# Designing a minibinder for A-type ATP synthase subunit E

The target is A-type ATP synthase subunit E from *Ignicoccus hospitalis*.

Target sequence: MVKVEFAGDVKNLTSYIEKDAKAKIDSVVEEAVKEAEKLLNEKKEELLERAVVDVEKLLSDAQARLSAEKSSIDMEVRRKVEERKKELFQKVVEEAWKRALEEAEKKTERYKKFLEKVLIAMSNEAGEDEVIAYVRADDLEDVRAMVQEKGLKNVVEVKDVKEVGREIKGGVLGKSKSGGVWYNYTLEKAFDELLREVYPKVLEALGF

Starting binder: MSRAAREELERLEREAERLMREARRLADSDDEDADNANTDKMFDQILALQKHMVENDNDESLGTQAELLVTKFFSNPFRR

Predicted structure:
């Protein structure tokens, strides 16, 4: 009778204490799980962010190396083009000089007109100075005739250039009788002056 | 930290490393495609250069240019 009622009261009190303690434990566990989940998510985001940064660095470094290599190849190609253009120009010049020498040796009409022009130019530059025209032996008769035909009064003598210990491929080497002045109207000098005028313009057009 | 939380963190680290390797493969593929296009452009420039060199190495063309130079030389020596 009393025993039964008392036993029922003890069981109800024990059940209440156990339910309250369990609820408190469950709350602590739930908060610990939420905090653990937050830390894991933060770490995941950190690792993914570092992965993206690392990939971007690798990409940037690879692009820089490739750009440098492409620039090196471009420079090498440009250098080869420039070298080839110089070679072609030199071939043209060498062939032109060879042809000019052949015309001088064969005493072509073009060469004889060249002789006449340079002789007149030399006479005009000398002005009132009396000059001796030194020419190669093969041109002595032609130049003497030209001096008479053109009335070049200041050209007083025409001599073999070997008499002054020199050799020329053509044209005229003048010497003033009154001074130590030389007038270089030789084939060699004329061609050298043409090349100096033409060569810089060609180089400038090629980007030199 | 519990053993379970450590194991989960290690799993996430391995997953992040795997994602990093895969992202690197994708990035290299994209760079390779862009690099191939630029390389093709450079090859086109090299081919254009080679064609230009062949055209200028023609013996008949060199002879014509030499004759023009010789004509200019004999026509106006010393330019005076």
């Amino acid at each position: 009778m009393v025993k039964v009622e008392f036993a029922g009261d003890v069981k109800n009190l024990t059940s209440y204490i156990e339910k309250d303690a369990k609820a408190k434990i469950d709350s602590v566990v739930e908060e610990a799980v939420k905090e653990a989940e937050k830390l894991l998510n933060e770490k995941k985001e950190e690792l993914l962010e570092r992965a993206v940064v690392d990939v971007e660095k690798l990409l940037s470094d690879a692009q820089a190396r490739l750009s440098a290599e492409k620039s090196s190849i471009d420079m090498e190609v440009r250098r080869k083009v420039e070298e080839r253009k110089k070679e072609l120009f030199q071939k043209v010049v060498e062939e032109a000089w060879k042809r000019a020498l052949e015309e001088a040796e064969k005493k072509t009409e073009r060469y004889k007109k060249f002789l006449e022009k340079v002789l007149i130019a030399m006479s005009n530059e000398a002005g009132e100075d009396e000059v001796i025209a030194y020419v190669r032996a093969d041109d002595l008769e032609d130049v003497r005739a030209m001096v008479q035909e053109k009335g070049l009064k200041n050209v007083v003598e025409v001599k073999d250039v070997k008499e002054v210990g020199r050799e020329i491929k053509g044209g005229v080497l003048g010497k003033s009788k009154s001074g130590g002045v030389w007038y270089n109207y030789t084939l060699e000098k004329a061609f050298d002056e043409l090349l100096r005028e033409v060569y810089p313009k060609v180089l400038e057009a090629l980007g030199f | 930290m519990s053993r379970a939380a450590r194991e989960e963190l290690e799993r996430l680290e391995r997953e992040a490393e795997r994602l990093m390797r895969e992202a690197r493969r994708l990035a290299d593929s994209d760079d390779e495609d862009a690099d191939n296009a630029n390389t093709d452009k450079m090859f086109d420039q090299i081919l254009a250069l080679q064609k230009h060199m062949v055209e200028n190495d023609n013996d008949e063309s060199l002879g014509t240019q030499a004759e023009l130079l010789v004509t200019k030389f004999f026509s106006n020596p010393f330019r005076r």

Every structure and binding outcome here is a computational prediction, not a measurement.

## 1. Positions 66 and 74

Problem: Does the binder benefit from swapping alanine 66 to phenylalanine and phenylalanine 74 to asparagine?

Solution: No predicted benefit, no harm. With or without these helix 3 swaps, the binder cannot be placed reliably on the target.

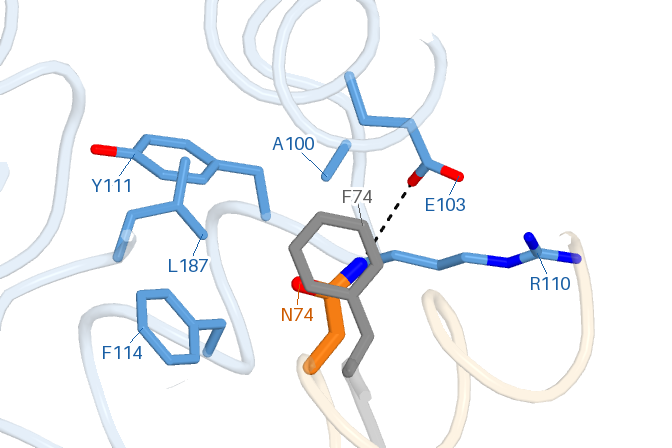
Phenylalanine 74 to asparagine near target Tyr111 and Phe114, with the old side chain gray, the new one orange and target residues blue. Dashes in these pictures mark polar contacts in a single prediction; a bond that most other predictions lack is treated as absent in the text.

## 2. Positions 5, 8, 63 and 65

Problem: How do alanine 5 to valine, glutamate 8 to methionine, glycine 63 to glutamate and glutamine 65 to valine rate?

Solution: Neutral, by prediction. These swaps in helices 1 and 3 leave the binder's placement uncertain.

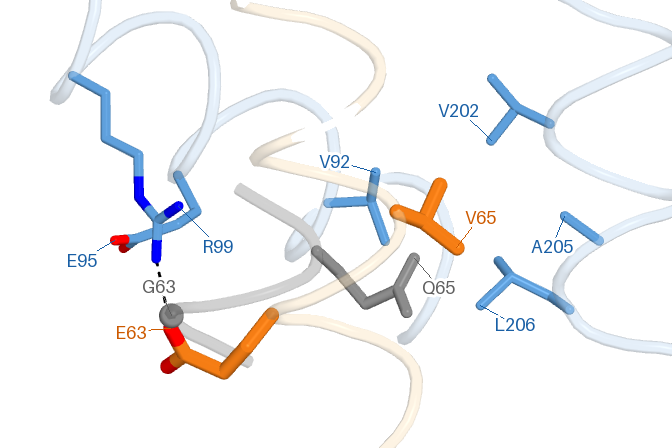
Glutamine 65 to valine and glycine 63 to glutamate near target Val92 and Arg99.

## 3. Positions 13 and 62

Problem: Do glutamate 13 to phenylalanine and leucine 62 to phenylalanine lower predicted affinity?

Solution: No, it stays equally poor. The new rings on helices 1 and 3 yield no convincing interface.

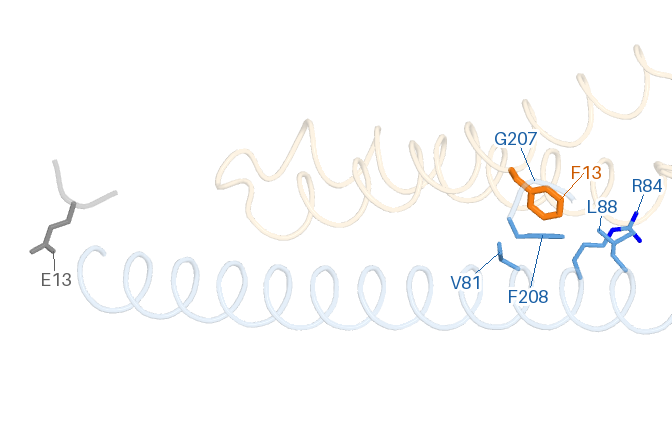
Glutamate 13 to phenylalanine near target Arg84 and Leu88, with the old binder overlaid on the new pose.

## 4. Positions 53, 56, 65 and 78

Problem: Are methionine 53 to aspartate, asparagine 56 to leucine, glutamine 65 to phenylalanine and phenylalanine 78 to glycine a gain or a loss?

Solution: A predicted wash, again without dependable contacts. The starting binder remains the working design.

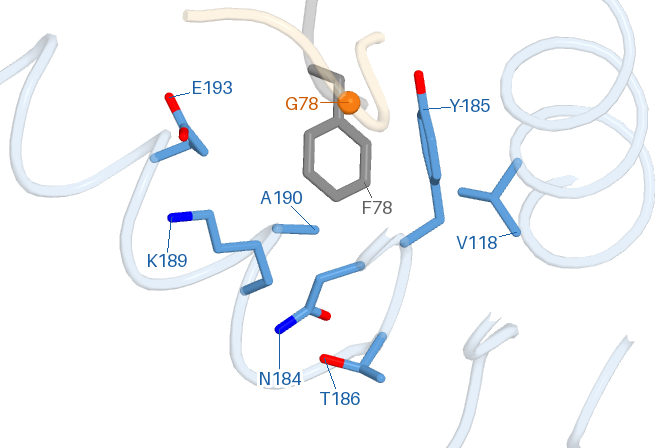
Phenylalanine 78 to glycine near target Val118 and Tyr185.

## 5. Positions 62 and 73

Problem: Any benefit from leucine 62 to isoleucine and phenylalanine 73 to leucine, both in helix 3?

Solution: Yes, a large predicted benefit. The binder now has a defined site, with Ile62 against target Lys91 and Val92, and Leu73 against target Leu187, Ala190 and Phe191. Leucine may fit that hydrophobic patch better than a bulky ring, though neither swap is tested alone. This becomes the working design.

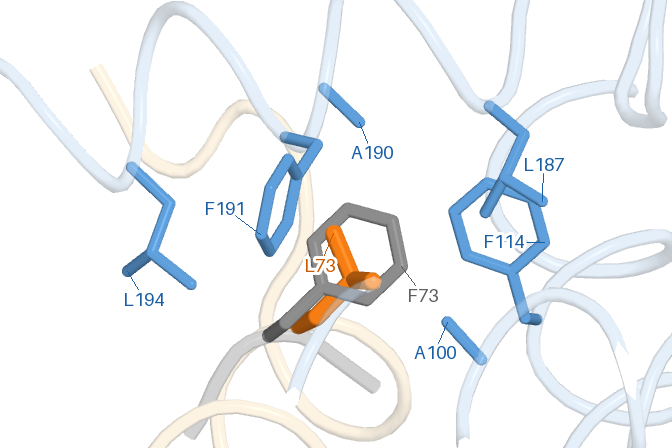
Phenylalanine 73 to leucine near target Leu187, Ala190 and Phe191.

## 6. Positions 63 and 74

Problem: How do glycine 63 to tryptophan and phenylalanine 74 to tyrosine rate?

Solution: Most likely neutral, as modelled. Binder Trp63 leans on target Glu95 and Arg99, while binder Tyr74 adds a hydrogen bond to the target's Ala100 backbone. However, the binder shifts and its Asp57 loses a salt bridge to target Lys91, perhaps cancelling the gains. Neither swap stays.

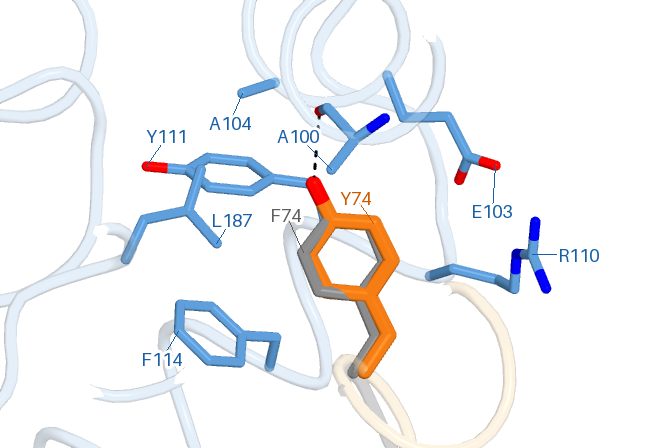
Phenylalanine 74 to tyrosine near target Ala100 and Tyr111.

## 7. Positions 59 and 80

Problem: Is less affinity expected with aspartate 59 to glutamate and arginine 80 to asparagine?

Solution: Yes, predicted affinity falls, so both are dropped. Neither loop position holds a lasting contact before or after. The effect may be indirect: the binder moves, separating its Leu69 from target Val202 and its Gln65 from target Leu206.

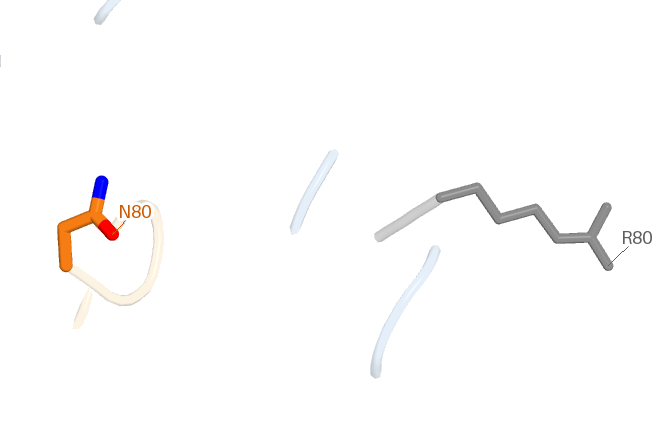
Arginine 80 to asparagine, with the old binder overlaid on the new pose and no target residue nearby.

## 8. Positions 9 and 65

Problem: Are leucine 9 to tryptophan and glutamine 65 to tyrosine a gain or a loss?

Solution: A large predicted gain, and both enter the working design. Their own contacts don't explain it: binder Trp9, in helix 1, has no consistent partner, and position 65 keeps target Val92 while losing Ala205 and Leu206. The binder does reposition, bringing its Phe43 onto target Leu194 and Glu197, which may contribute.

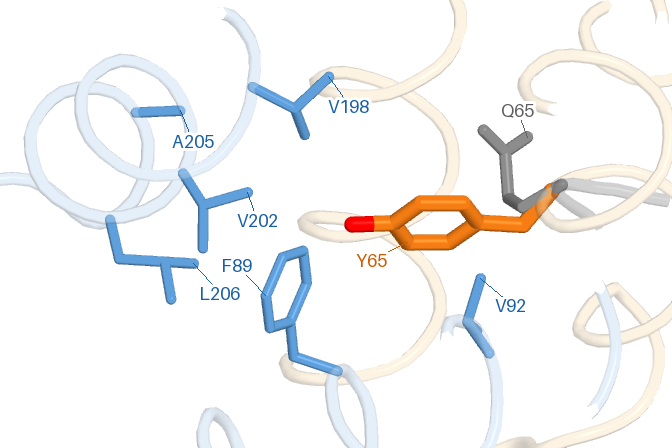
Glutamine 65 to tyrosine near target Phe89 and Val92.

## 9. Positions 24 and 75

Problem: Any benefit from arginine 24 to glutamate and serine 75 to leucine?

Solution: No benefit and no harm is predicted. Where binder Ser75 grazes target Lys117, leucine rests against target Arg110 and Lys113. Binder Glu24 only brushes that arginine, with no salt bridge. The working design is unchanged.

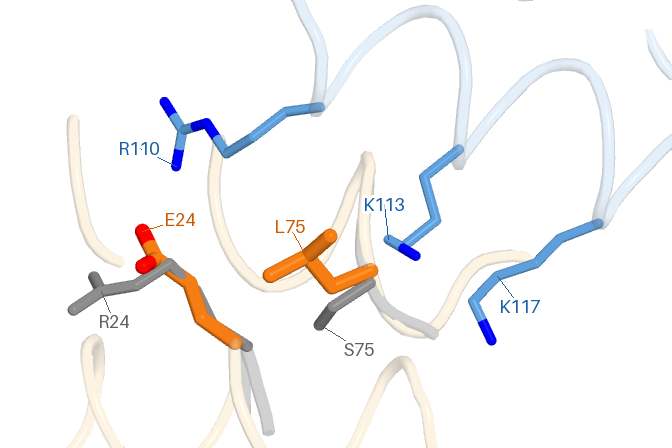
Serine 75 to leucine and arginine 24 to glutamate near target Arg110, Lys113 and Lys117.

## 10. Positions 43 and 59

Problem: How do phenylalanine 43 to isoleucine and aspartate 59 to glutamate rate?

Solution: Neutral in the prediction, and neither is kept. The smaller Ile43 in binder helix 2 retains target Glu197 but lets go of Leu194, Val198 and Lys201. Binder Glu59 preserves salt bridges to target Arg84 and Lys91 and also reaches Leu88, possibly compensating.

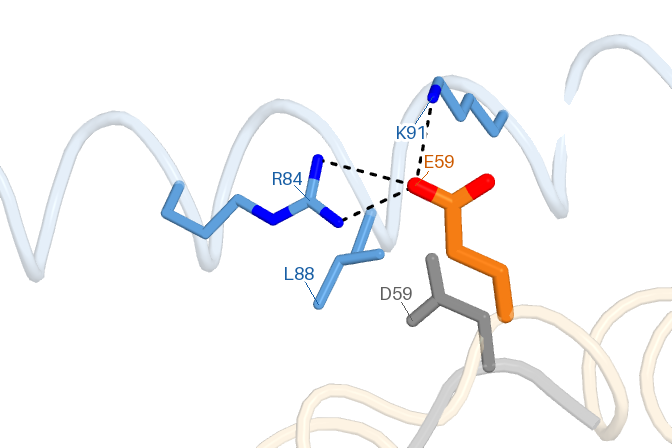
Aspartate 59 to glutamate near target Arg84, Leu88 and Lys91.

## 11. Positions 65 and 77

Problem: Do tyrosine 65 to glutamine and proline 77 to alanine leave less predicted affinity?

Solution: Yes, far less, so both are discarded. Binder position 65 touches target Val92 either way. The binder's loop proline covers target Phe114, Lys117 and Val118, whereas alanine reaches only Phe114. Losing that nonpolar cover may hurt, but the swaps' effects cannot be separated.

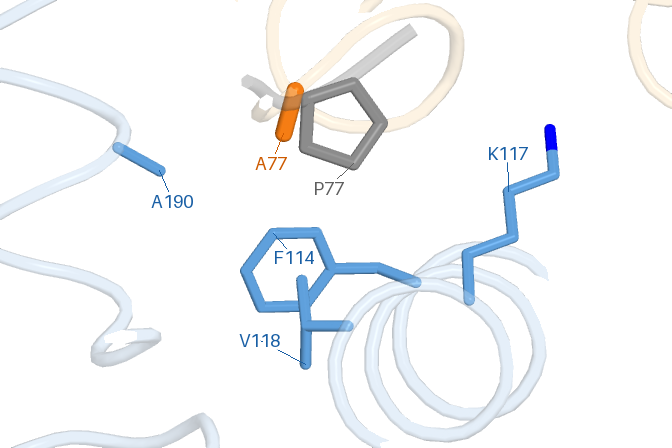
Proline 77 to alanine near target Phe114, Lys117 and Val118.

## 12. Positions 73 and 79

Problem: Are leucine 73 to isoleucine and arginine 79 to lysine a gain or a loss?

Solution: A large predicted loss. Binder Ile73 keeps target Phe191 but trades Leu187 and Ala190 for Phe114 and Leu194, perhaps because it branches closer to the backbone. Binder Lys79 loses arginine's salt bridge to target Glu197. Either could be responsible, and neither stays.

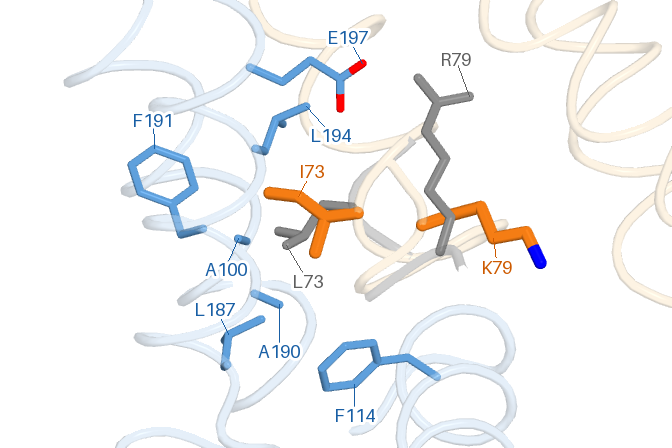
Leucine 73 to isoleucine and arginine 79 to lysine near target Phe191 and Glu197.

## 13. Positions 50, 59, 72 and 77

Problem: Any benefit from glutamine 50 to methionine, aspartate 59 to glutamate, lysine 72 to isoleucine and proline 77 to alanine?

Solution: None. The set is a predicted liability and is dropped. Binder Met50 gains hydrophobic neighbors in target Phe89 and Leu206. But binder Ile72 forfeits a salt bridge to target Glu197, and binder Ala77 again loses target Lys117 and Val118, which may outweigh the added contact.

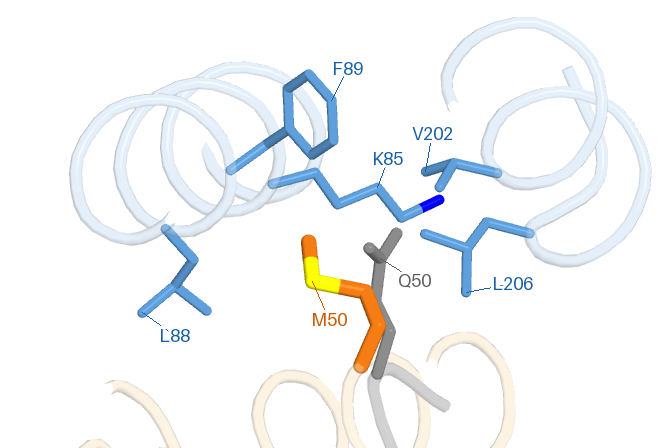
Glutamine 50 to methionine near target Leu88, Phe89 and Leu206.

## 14. Positions 46, 65, 72 and 75

Problem: How do isoleucine 46 to phenylalanine, tyrosine 65 to glutamine, lysine 72 to isoleucine and serine 75 to leucine rate?

Solution: Slightly beneficial, by prediction, and all four join the working design. In binder helix 2, Ile46 makes no lasting contact, but the larger phenylalanine reaches the target's hydrophobic Phe89, Val92 and Val198. Binder Gln65 keeps target Val92, binder Ile72 keeps target Leu194 while losing the salt bridge, and binder Leu75 meets target Lys113. No single swap can take the credit.

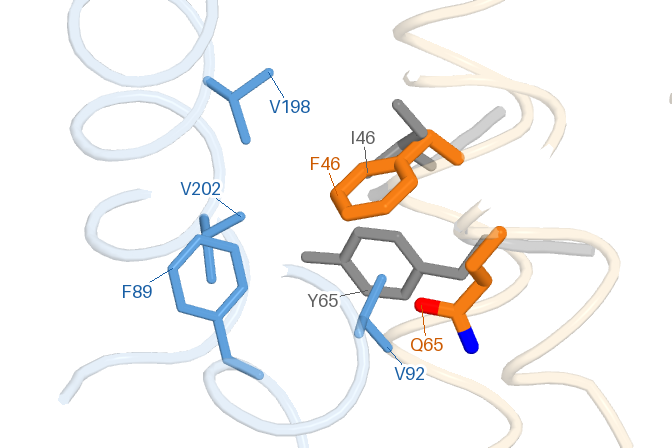
Isoleucine 46 to phenylalanine and tyrosine 65 to glutamine near target Phe89, Val92 and Val198.

## 15. Positions 27 and 77

Problem: Do alanine 27 to aspartate and proline 77 to arginine reduce predicted affinity?

Solution: No, it stays about level. Binder Arg77 gives up all of proline's contacts, while Asp27 in binder helix 1 forms a salt bridge to target Lys117, possibly offsetting that loss. Neither is adopted.

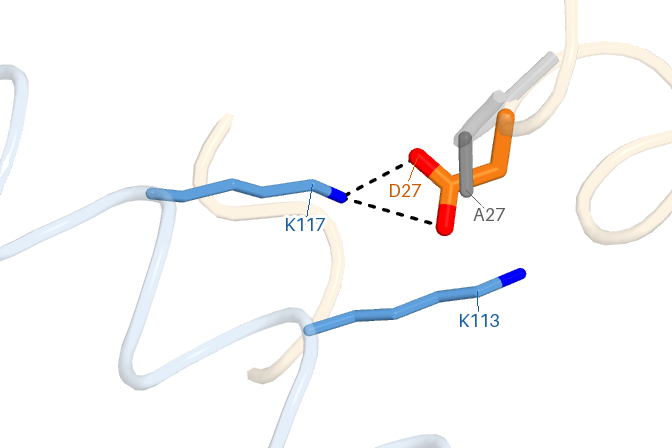
Alanine 27 to aspartate near target Lys113 and Lys117.

## 16. Positions 69 and 74

Problem: Are leucine 69 to tyrosine and phenylalanine 74 to tyrosine a gain or a loss?

Solution: Seemingly neither; the prediction is a wash. Binder Tyr69 hydrogen-bonds to the target backbone at Phe191 and Leu195, and binder Tyr74 does so at Ala100. Those bonds may only repay the cost of taking hydroxyl groups out of water. The working design stands.

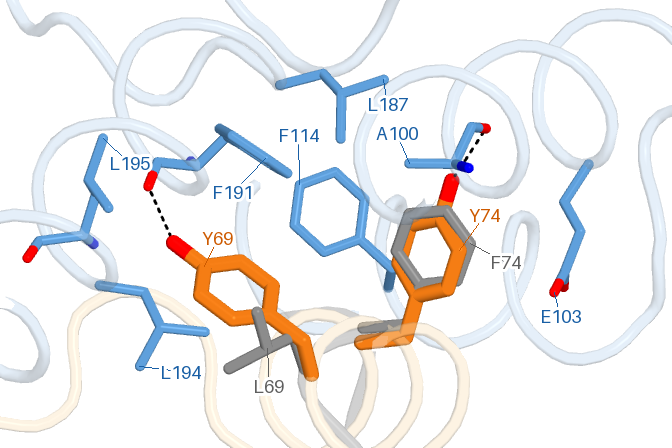
Leucine 69 to tyrosine and phenylalanine 74 to tyrosine near target Ala100, Phe191 and Leu195.

## 17. Positions 64 and 66

Problem: Any benefit from threonine 64 to asparagine and alanine 66 to tyrosine?

Solution: None; predicted binding worsens, and both are rejected. Binder position 64 stays off the target. Binder Tyr66 keeps alanine's contacts with target Glu95 and Ala96 and hydrogen-bonds to Arg99, but the binder's Gly63 backbone loses its bond to that arginine. The ring may crowd a spot where the helices run close.

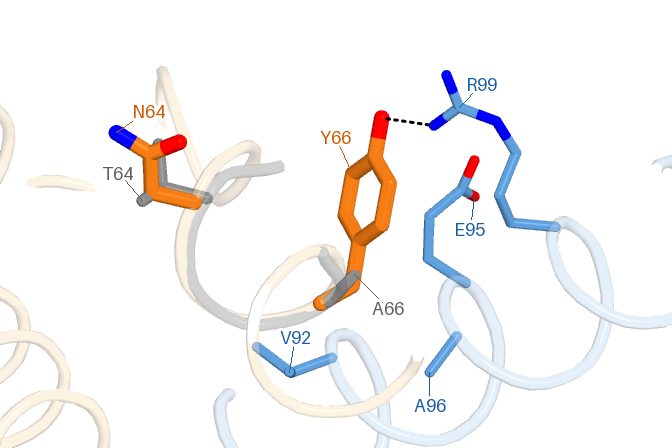
Alanine 66 to tyrosine and threonine 64 to asparagine near target Glu95, Ala96 and Arg99.

## What this target wants

The best design overall comes from step 14 and is predicted to bind far better than the start. It carries Trp9, Phe46, Ile62, Ile72, Leu73 and Leu75, with position 65 back to glutamine.

Final binder: MSRAAREEWERLEREAERLMREARRLADSDDEDADNANTDKMFDQFLALQKHMVENDNDESIGTQAELLVTILFLNPFRR

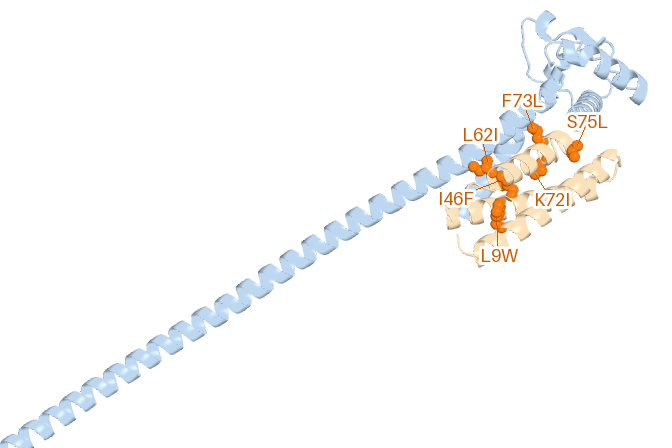
The final complex, with the target pale blue, the binder pale orange and side chains that differ from the start as orange spheres.

The predictions favor a hydrophobic face on binder helix 3: Ile62 on target Val92, Leu73 on target Leu187, Ala190 and Phe191, and an aromatic ring at 74 beside target Tyr111 and Phe114. Binder Phe46 extends that face to target Phe89, while binder Pro77 and Phe78 cover target Val118.

Around this core, they favor complementary charges. Binder Asp28, Asp57, Glu67 and Arg79 pair with target Lys113, Arg84, Arg99 and Glu197, respectively.

Binder changes to avoid include tyrosine at 66, alanine at 77, isoleucine at 73 with lysine at 79, and glutamate at 59 with asparagine at 80, although no swap is tested alone. Extra hydrogen bonds from tyrosines at 69 and 74 bring no predicted advantage over the nonpolar side chains already there.